Nanobody variants against a cyanobacterial-group cupin protein

The target was a cupin type-2 domain-containing protein from the Cyanobacteriota/Melainabacteria group.

Target sequence: MKRNVNYLLIAALCWTGLAAGAAAEPASVAAQRAAGPSAHQISQQIEYQAERPAKKVLFATPHYELILFAFDKGQNLPEHTEPFAAYVQLLEGEGILTLAGREIPLKAGEGFSLPADIPHGIKAPGRFKMLLLKQAGGH

Starting nanobody, numbered sequentially along the chain: QVQLQESGGGLVQAGGSLRLSCAASGNTSSIYYMGWYRQAPGKEREFVAGIISGDTYYADSVKGRFTISRDNAKNTVYLQMNSLKPEDTAVYYCAAGVVGSLPQYWGQGTQVTVSS

All structures and binding effects described here were predicted from computer models of the interface, and none was measured.

The first variant was Tyr57Asp, in CDR2 of the nanobody, where the tyrosine had rested against the target's Leu99, Ala100 and Arg102. The mutation was predicted to impair binding severely, and the variant could not be placed on the target with confidence. Aspartate might in principle have paired with Arg102, but it is short and charged, and probably could not replace a broad ring lying on a partly hydrophobic surface.

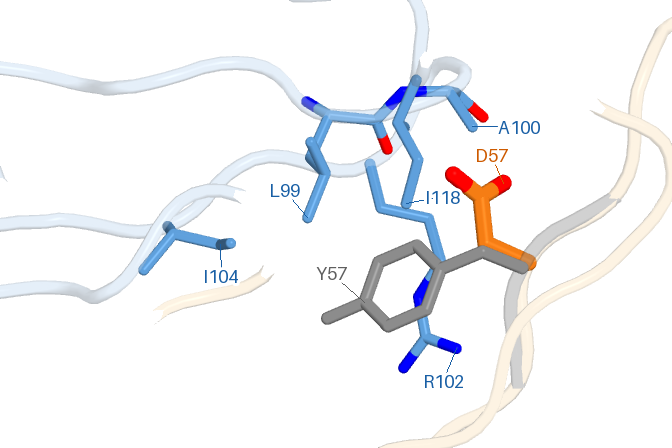
Tyr57Asp laid onto the parent's pose, with the old side chain in gray, the new one in orange, and target Leu99, Ala100, Arg102, Ile104 and Ile118 in blue. In every panel, a dashed line is a polar contact in that particular model; the text follows the consensus of the predictions, so the two can differ.

Asp55Glu lengthened a CDR2 side chain that both packed against the target's Arg102 and formed a salt bridge with it. This variant ranked about level with the parent sequence, the best design up to that point, and was not kept. Glutamate preserved the salt bridge but not the packing, suggesting that the charge mattered more than the exact reach of the side chain.

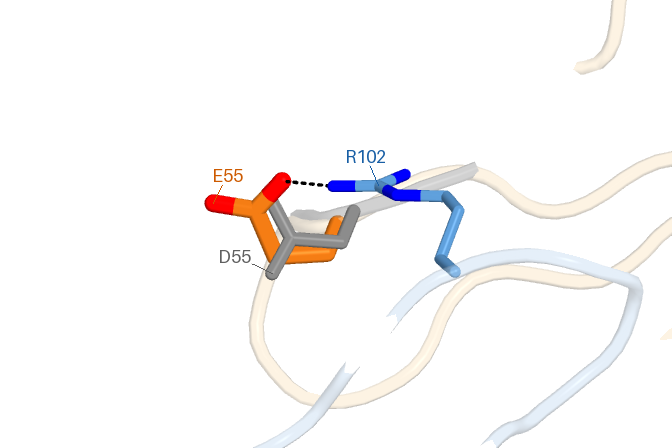
Asp55Glu beside target Arg102.

Asp55Gln put a neutral amide in place of the same acidic partner of Arg102. It ranked far lower than the parent sequence, with no reliable bound arrangement. Glutamine is nearly the same size as the tolerated glutamate, so the missing negative charge was the likeliest cause.

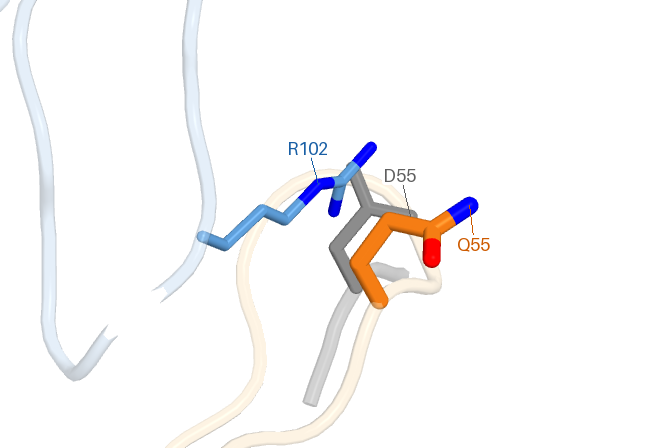
Asp55Gln beside target Arg102.

Tyr57Trp enlarged the ring that lay on the target's Leu99, Ala100 and Arg102. The change was expected to hurt binding badly, and the modelling gave no dependable complex. Aromatic character alone was evidently not enough, and the larger indole may not have fitted the space that held tyrosine.

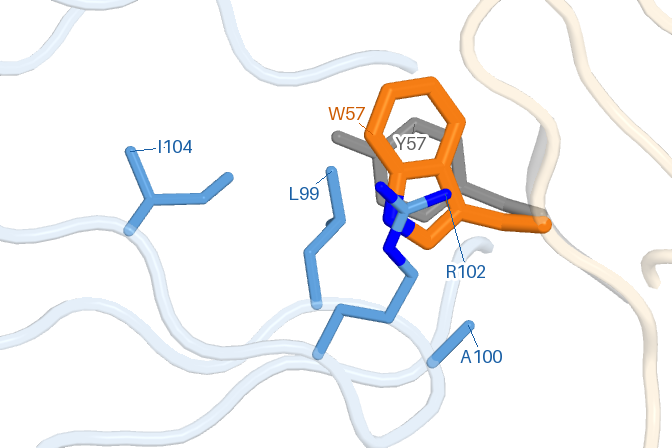
Tyr57Trp laid onto the parent's pose, with target Leu99, Ala100, Arg102 and Ile104.

Ser101Arg changed a CDR3 residue that had no consistent contact with the target. It was predicted to improve binding, and this variant became the parent sequence. The arginine made no lasting contact either, although the neighboring Leu102 of the nanobody now packed against the target's Tyr64. An indirect effect on the conformation of CDR3 was possible, but the contacts did not establish why the mutation helped.

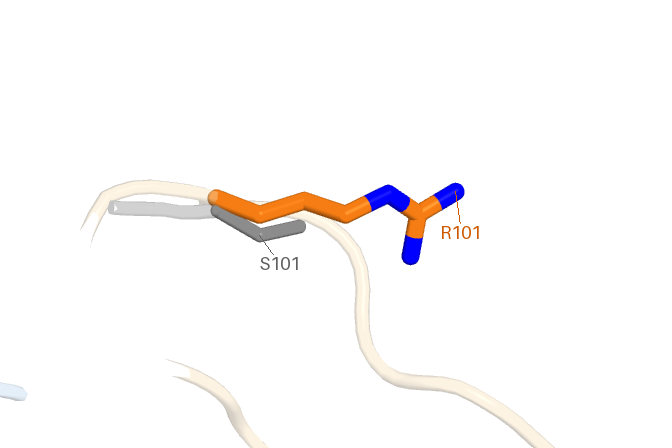
Ser101Arg, with no target residue close enough to be drawn.

In Tyr58His, the mutated CDR2 residue had only grazed the target's Ala100. Predicted binding was essentially unchanged, so the tyrosine stayed. Histidine made the same marginal contact, consistent with a position at the rim of the interface that contributed little.

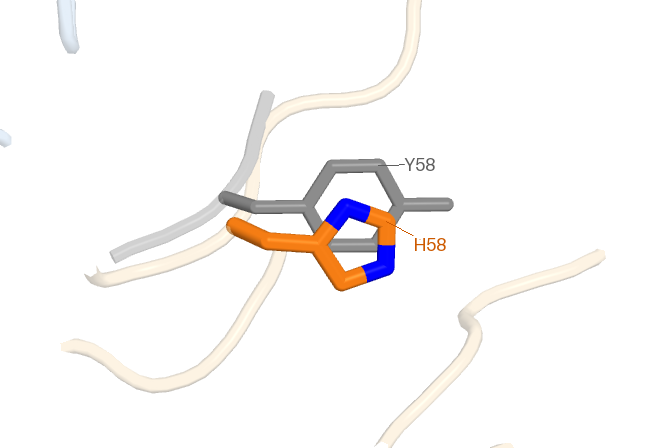
Tyr58His, with no target residue near enough to appear.

Tyr57Asn substituted a small, neutral amide for the ring covering the target's Leu99, Ala100 and Arg102. The variant ranked far below the parent sequence and had no trustworthy binding pose. Because asparagine fared like aspartate, negative charge was unlikely to be the whole problem at this position. Both small polar residues probably left too much of the patch uncovered, whereas tryptophan may have crowded it.

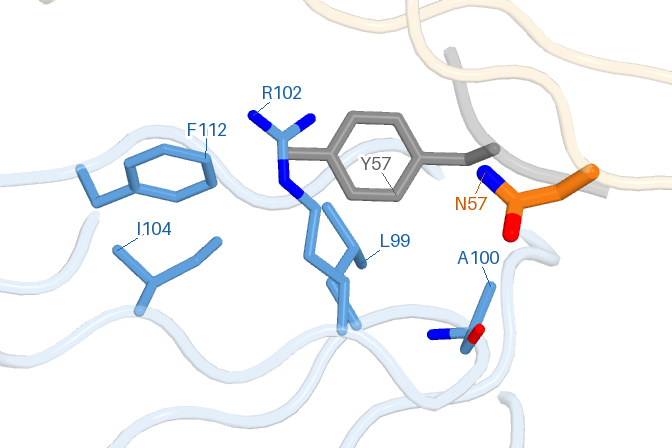
Tyr57Asn with target Leu99, Ala100, Arg102, Ile104 and Phe112.

Tyr32Asp moved to CDR1, where the tyrosine packed against Ser113 on a strand of the target. The mutation was predicted to weaken binding greatly, and no convincing complex emerged. Losing the ring's packing and bringing a carboxylate close to the target surface could each have contributed, as could a change in the shape of CDR1. This variant alone could not separate those explanations.

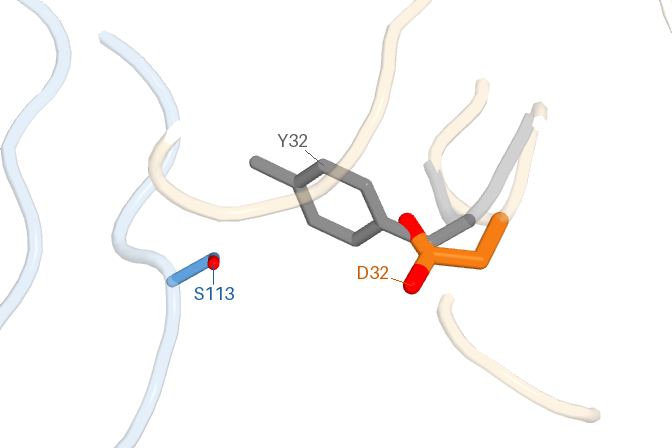
Tyr32Asp laid onto the parent's pose, next to target Ser113.

Ile52Arg replaced a CDR2 side chain nestled against the target's Phe112 and Pro115. It was expected to hurt binding substantially, and the position of the nanobody on the target became uncertain. A compact, branched hydrocarbon suits a phenyl ring and a proline well. Arginine is longer and carries a charge that is costly to bury, which probably made it a poor match for this nonpolar spot.

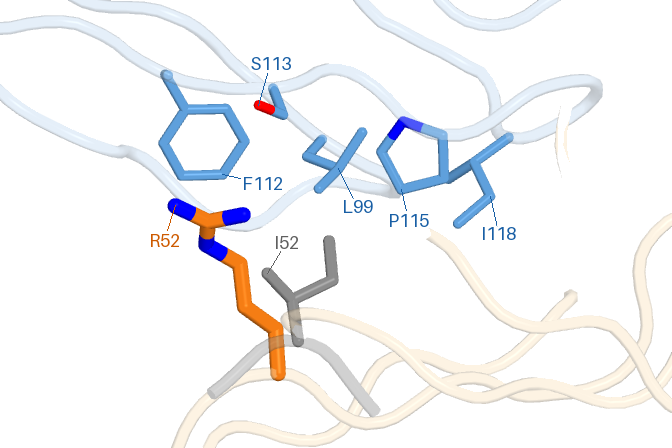
Ile52Arg with target Leu99, Phe112, Ser113, Pro115 and Ile118.

Tyr33Ile exchanged an aromatic side chain for an aliphatic one in CDR1, where the tyrosine had touched the target's Pro115 and Ile118. This variant ranked much lower than the parent sequence. Isoleucine still met Pro115 but no longer reached Ile118, and the nanobody's Leu102 lost its contact with target Tyr64. Hydrophobicity by itself seemed insufficient here, and the length and flat face of the ring were probably what the site needed.

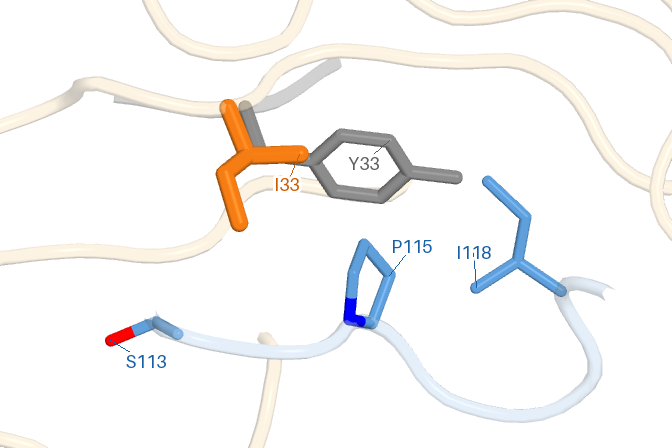
Tyr33Ile with target Ser113, Pro115 and Ile118.

Pro103Lys altered a CDR3 residue that packed against the target's Gln135. The mutation was predicted to strengthen binding and was carried forward with Ser101Arg in the new parent sequence. Lysine lay against Phe84 in a target loop, and several other contacts rearranged. The nanobody's Tyr32 gained packing on target Pro115, and its framework Phe47 gained packing on Ala100. Framework Tyr37 left Ala116 and moved its hydrogen bond from that residue's backbone to the backbone of Asp117, while framework Arg45 lost its salt bridge to Asp117. Lysine formed no salt bridge of its own, so the benefit may have come from laying its long side chain on the phenyl ring, or from freeing a backbone that proline had constrained.

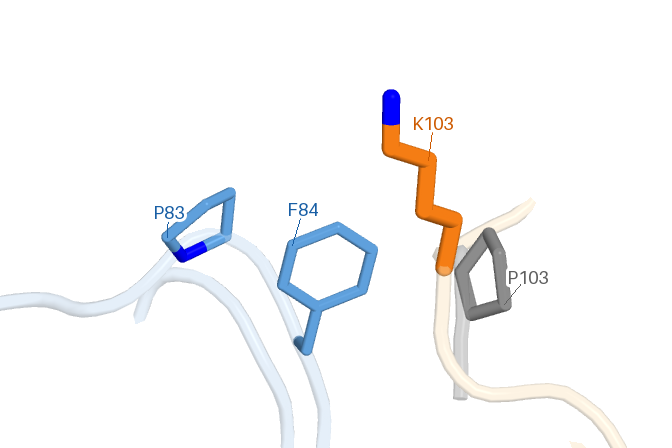
Pro103Lys with target Pro83 and Phe84, the previous binder laid onto the new pose.

Ser53Gly removed the side chain of a CDR2 residue that had no persistent contact with the target. The ranking hardly moved, and the mutation was not adopted. Glycine also stayed clear of the target, and neither the lost hydroxyl nor the added flexibility appeared to matter much.

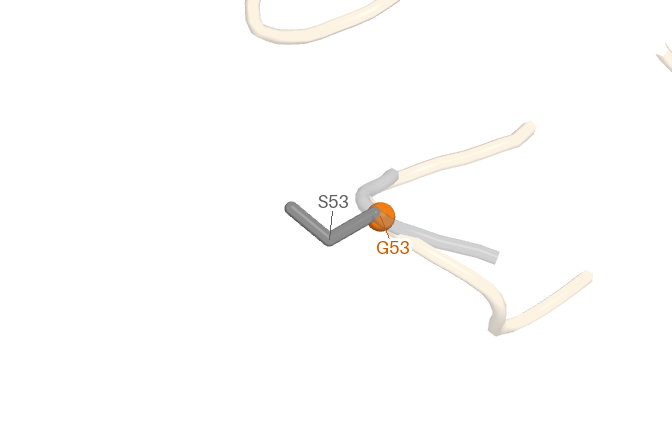
Ser53Gly, with no target residue within drawing range.

Asp55Ile placed a hydrophobic side chain where aspartate had packed and paired with the target's Arg102. It was predicted to impair binding, and the parent sequence was retained. Isoleucine still leaned on Arg102, but the salt bridge was gone and the nanobody shifted on the target. Its Phe47 moved from Ala100 and Pro119 toward Asp117, its Tyr37 hydrogen-bonded to the side chain of Asp117 instead of the backbone, and its Ile52 gained contact with Leu99. Both neutral replacements at position 55 had now ranked lower while glutamate held level, which pointed again to the charge. Packing on the arginine may have softened the loss relative to glutamine, though the two were compared with different parent sequences.

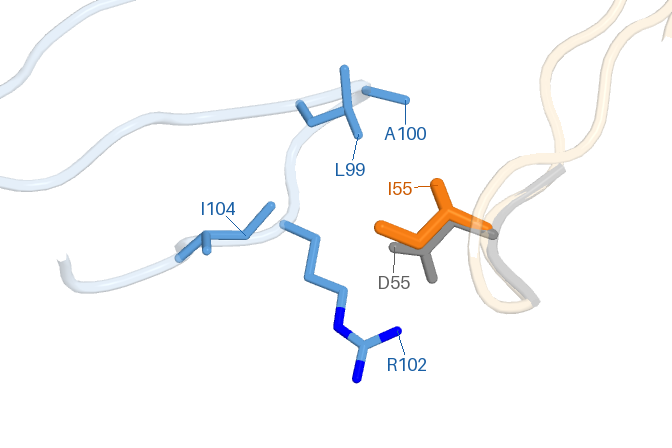
Asp55Ile with target Leu99, Ala100, Arg102 and Ile104, the previous binder laid onto the new pose.

Tyr57Phe removed only the hydroxyl from a ring that, in the current parent sequence, contacted the target's Leu99, Arg102, Ile104 and Ile118. The change was expected neither to help nor to hurt appreciably, and tyrosine was kept. Phenylalanine reproduced all of those contacts. Taken with the aspartate, asparagine and tryptophan variants, this suggested that the site required a six-membered aromatic ring and had little use for the hydroxyl.

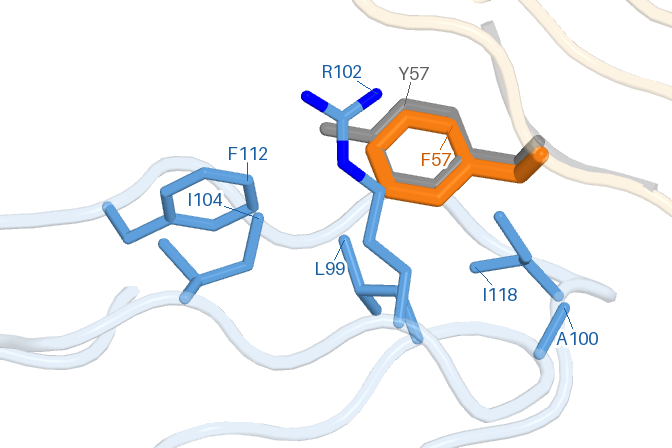
Tyr57Phe with target Leu99, Ala100, Arg102, Ile104, Phe112 and Ile118.

Thr56Gln changed a CDR2 residue whose backbone hydrogen-bonded to the target's Arg102. The variant ranked about the same as the parent sequence and was set aside. The hydrogen bond survived, probably because an interaction made by the main chain depends little on which side chain is attached.

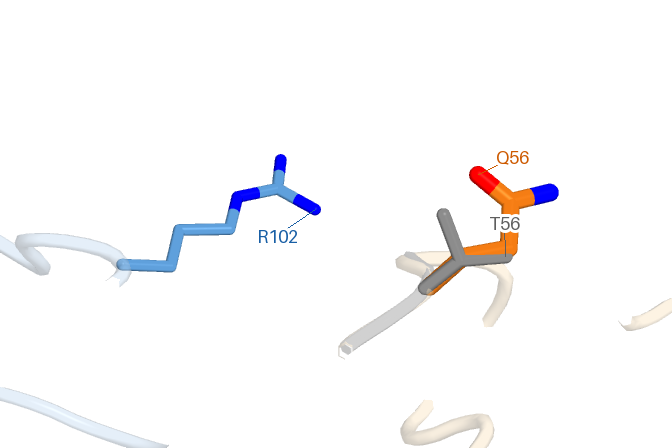
Thr56Gln beside target Arg102.

Gln104Asn shortened, by one methylene group, a CDR3 side chain that packed on the target's Ala116 and hydrogen-bonded to Asp117. It was predicted to improve binding and was incorporated into the parent sequence. Asparagine kept both interactions and added a hydrogen bond to the backbone of Ala116. The shorter amide seemed to sit at a better distance to engage both residues of this target loop together.

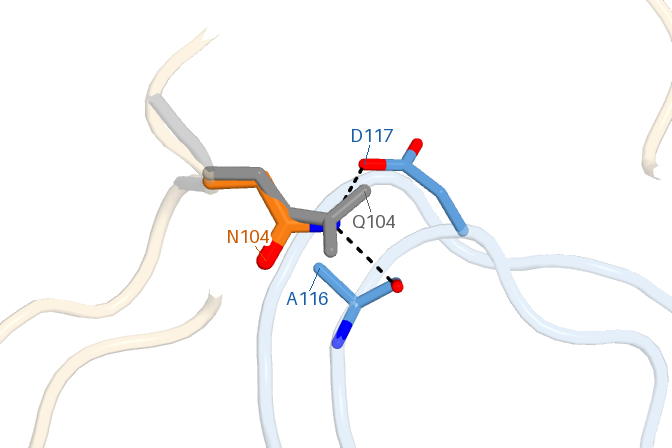
Gln104Asn with target Ala116 and Asp117.

The best design overall was therefore Ser101Arg + Pro103Lys + Gln104Asn, with every retained mutation in CDR3. It ranked far higher than the starting nanobody, and its interface was predicted with confidence.

Final sequence: QVQLQESGGGLVQAGGSLRLSCAASGNTSSIYYMGWYRQAPGKEREFVAGIISGDTYYADSVKGRFTISRDNAKNTVYLQMNSLKPEDTAVYYCAAGVVGRLKNYWGQGTQVTVSS

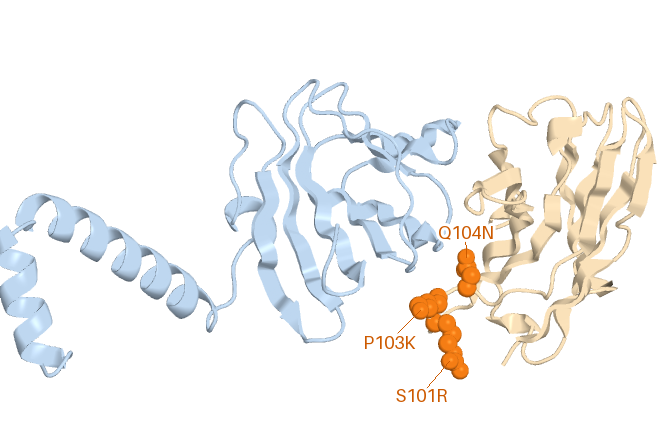
The whole final complex, with the target in pale blue, the nanobody in pale orange, and the side chains that differ from the start as orange spheres.

The predictions favored a binder that engaged the target's Arg102 from several sides, with an acidic residue at nanobody position 55, a backbone hydrogen bond from position 56, and tyrosine or phenylalanine at 57, whose ring also covered target Leu99, Ile104 and Ile118. On the neighboring surface formed by target Phe112, Ser113 and Pro115, they favored keeping the compact, nonpolar Ile52 and the rings of Tyr32 and Tyr33, although only one alternative was tried at each. The framework also took part, with Tyr37 and Trp106 against target Asp117 and Phe47 against Ala100, Ile118 and Pro119, but these residues were never varied.

In CDR3, the models preferred a short amide at 104 for the target's Ala116 and Asp117, lysine over proline at 103 beside Phe84, and arginine at 101 for reasons that remained unclear. Between those basic residues, the nanobody's Leu102 packed on target Phe84 and Gln135 and made a main-chain hydrogen bond with Ala85. Positions 53, 56 and 58 each tolerated the substitution tried, without predicted gain. The changes the predictions disfavored were removing the negative charge at 55, putting a small polar residue or tryptophan at 57, introducing arginine at 52 or aspartate at 32, and trading the ring at 33 for a shorter aliphatic side chain.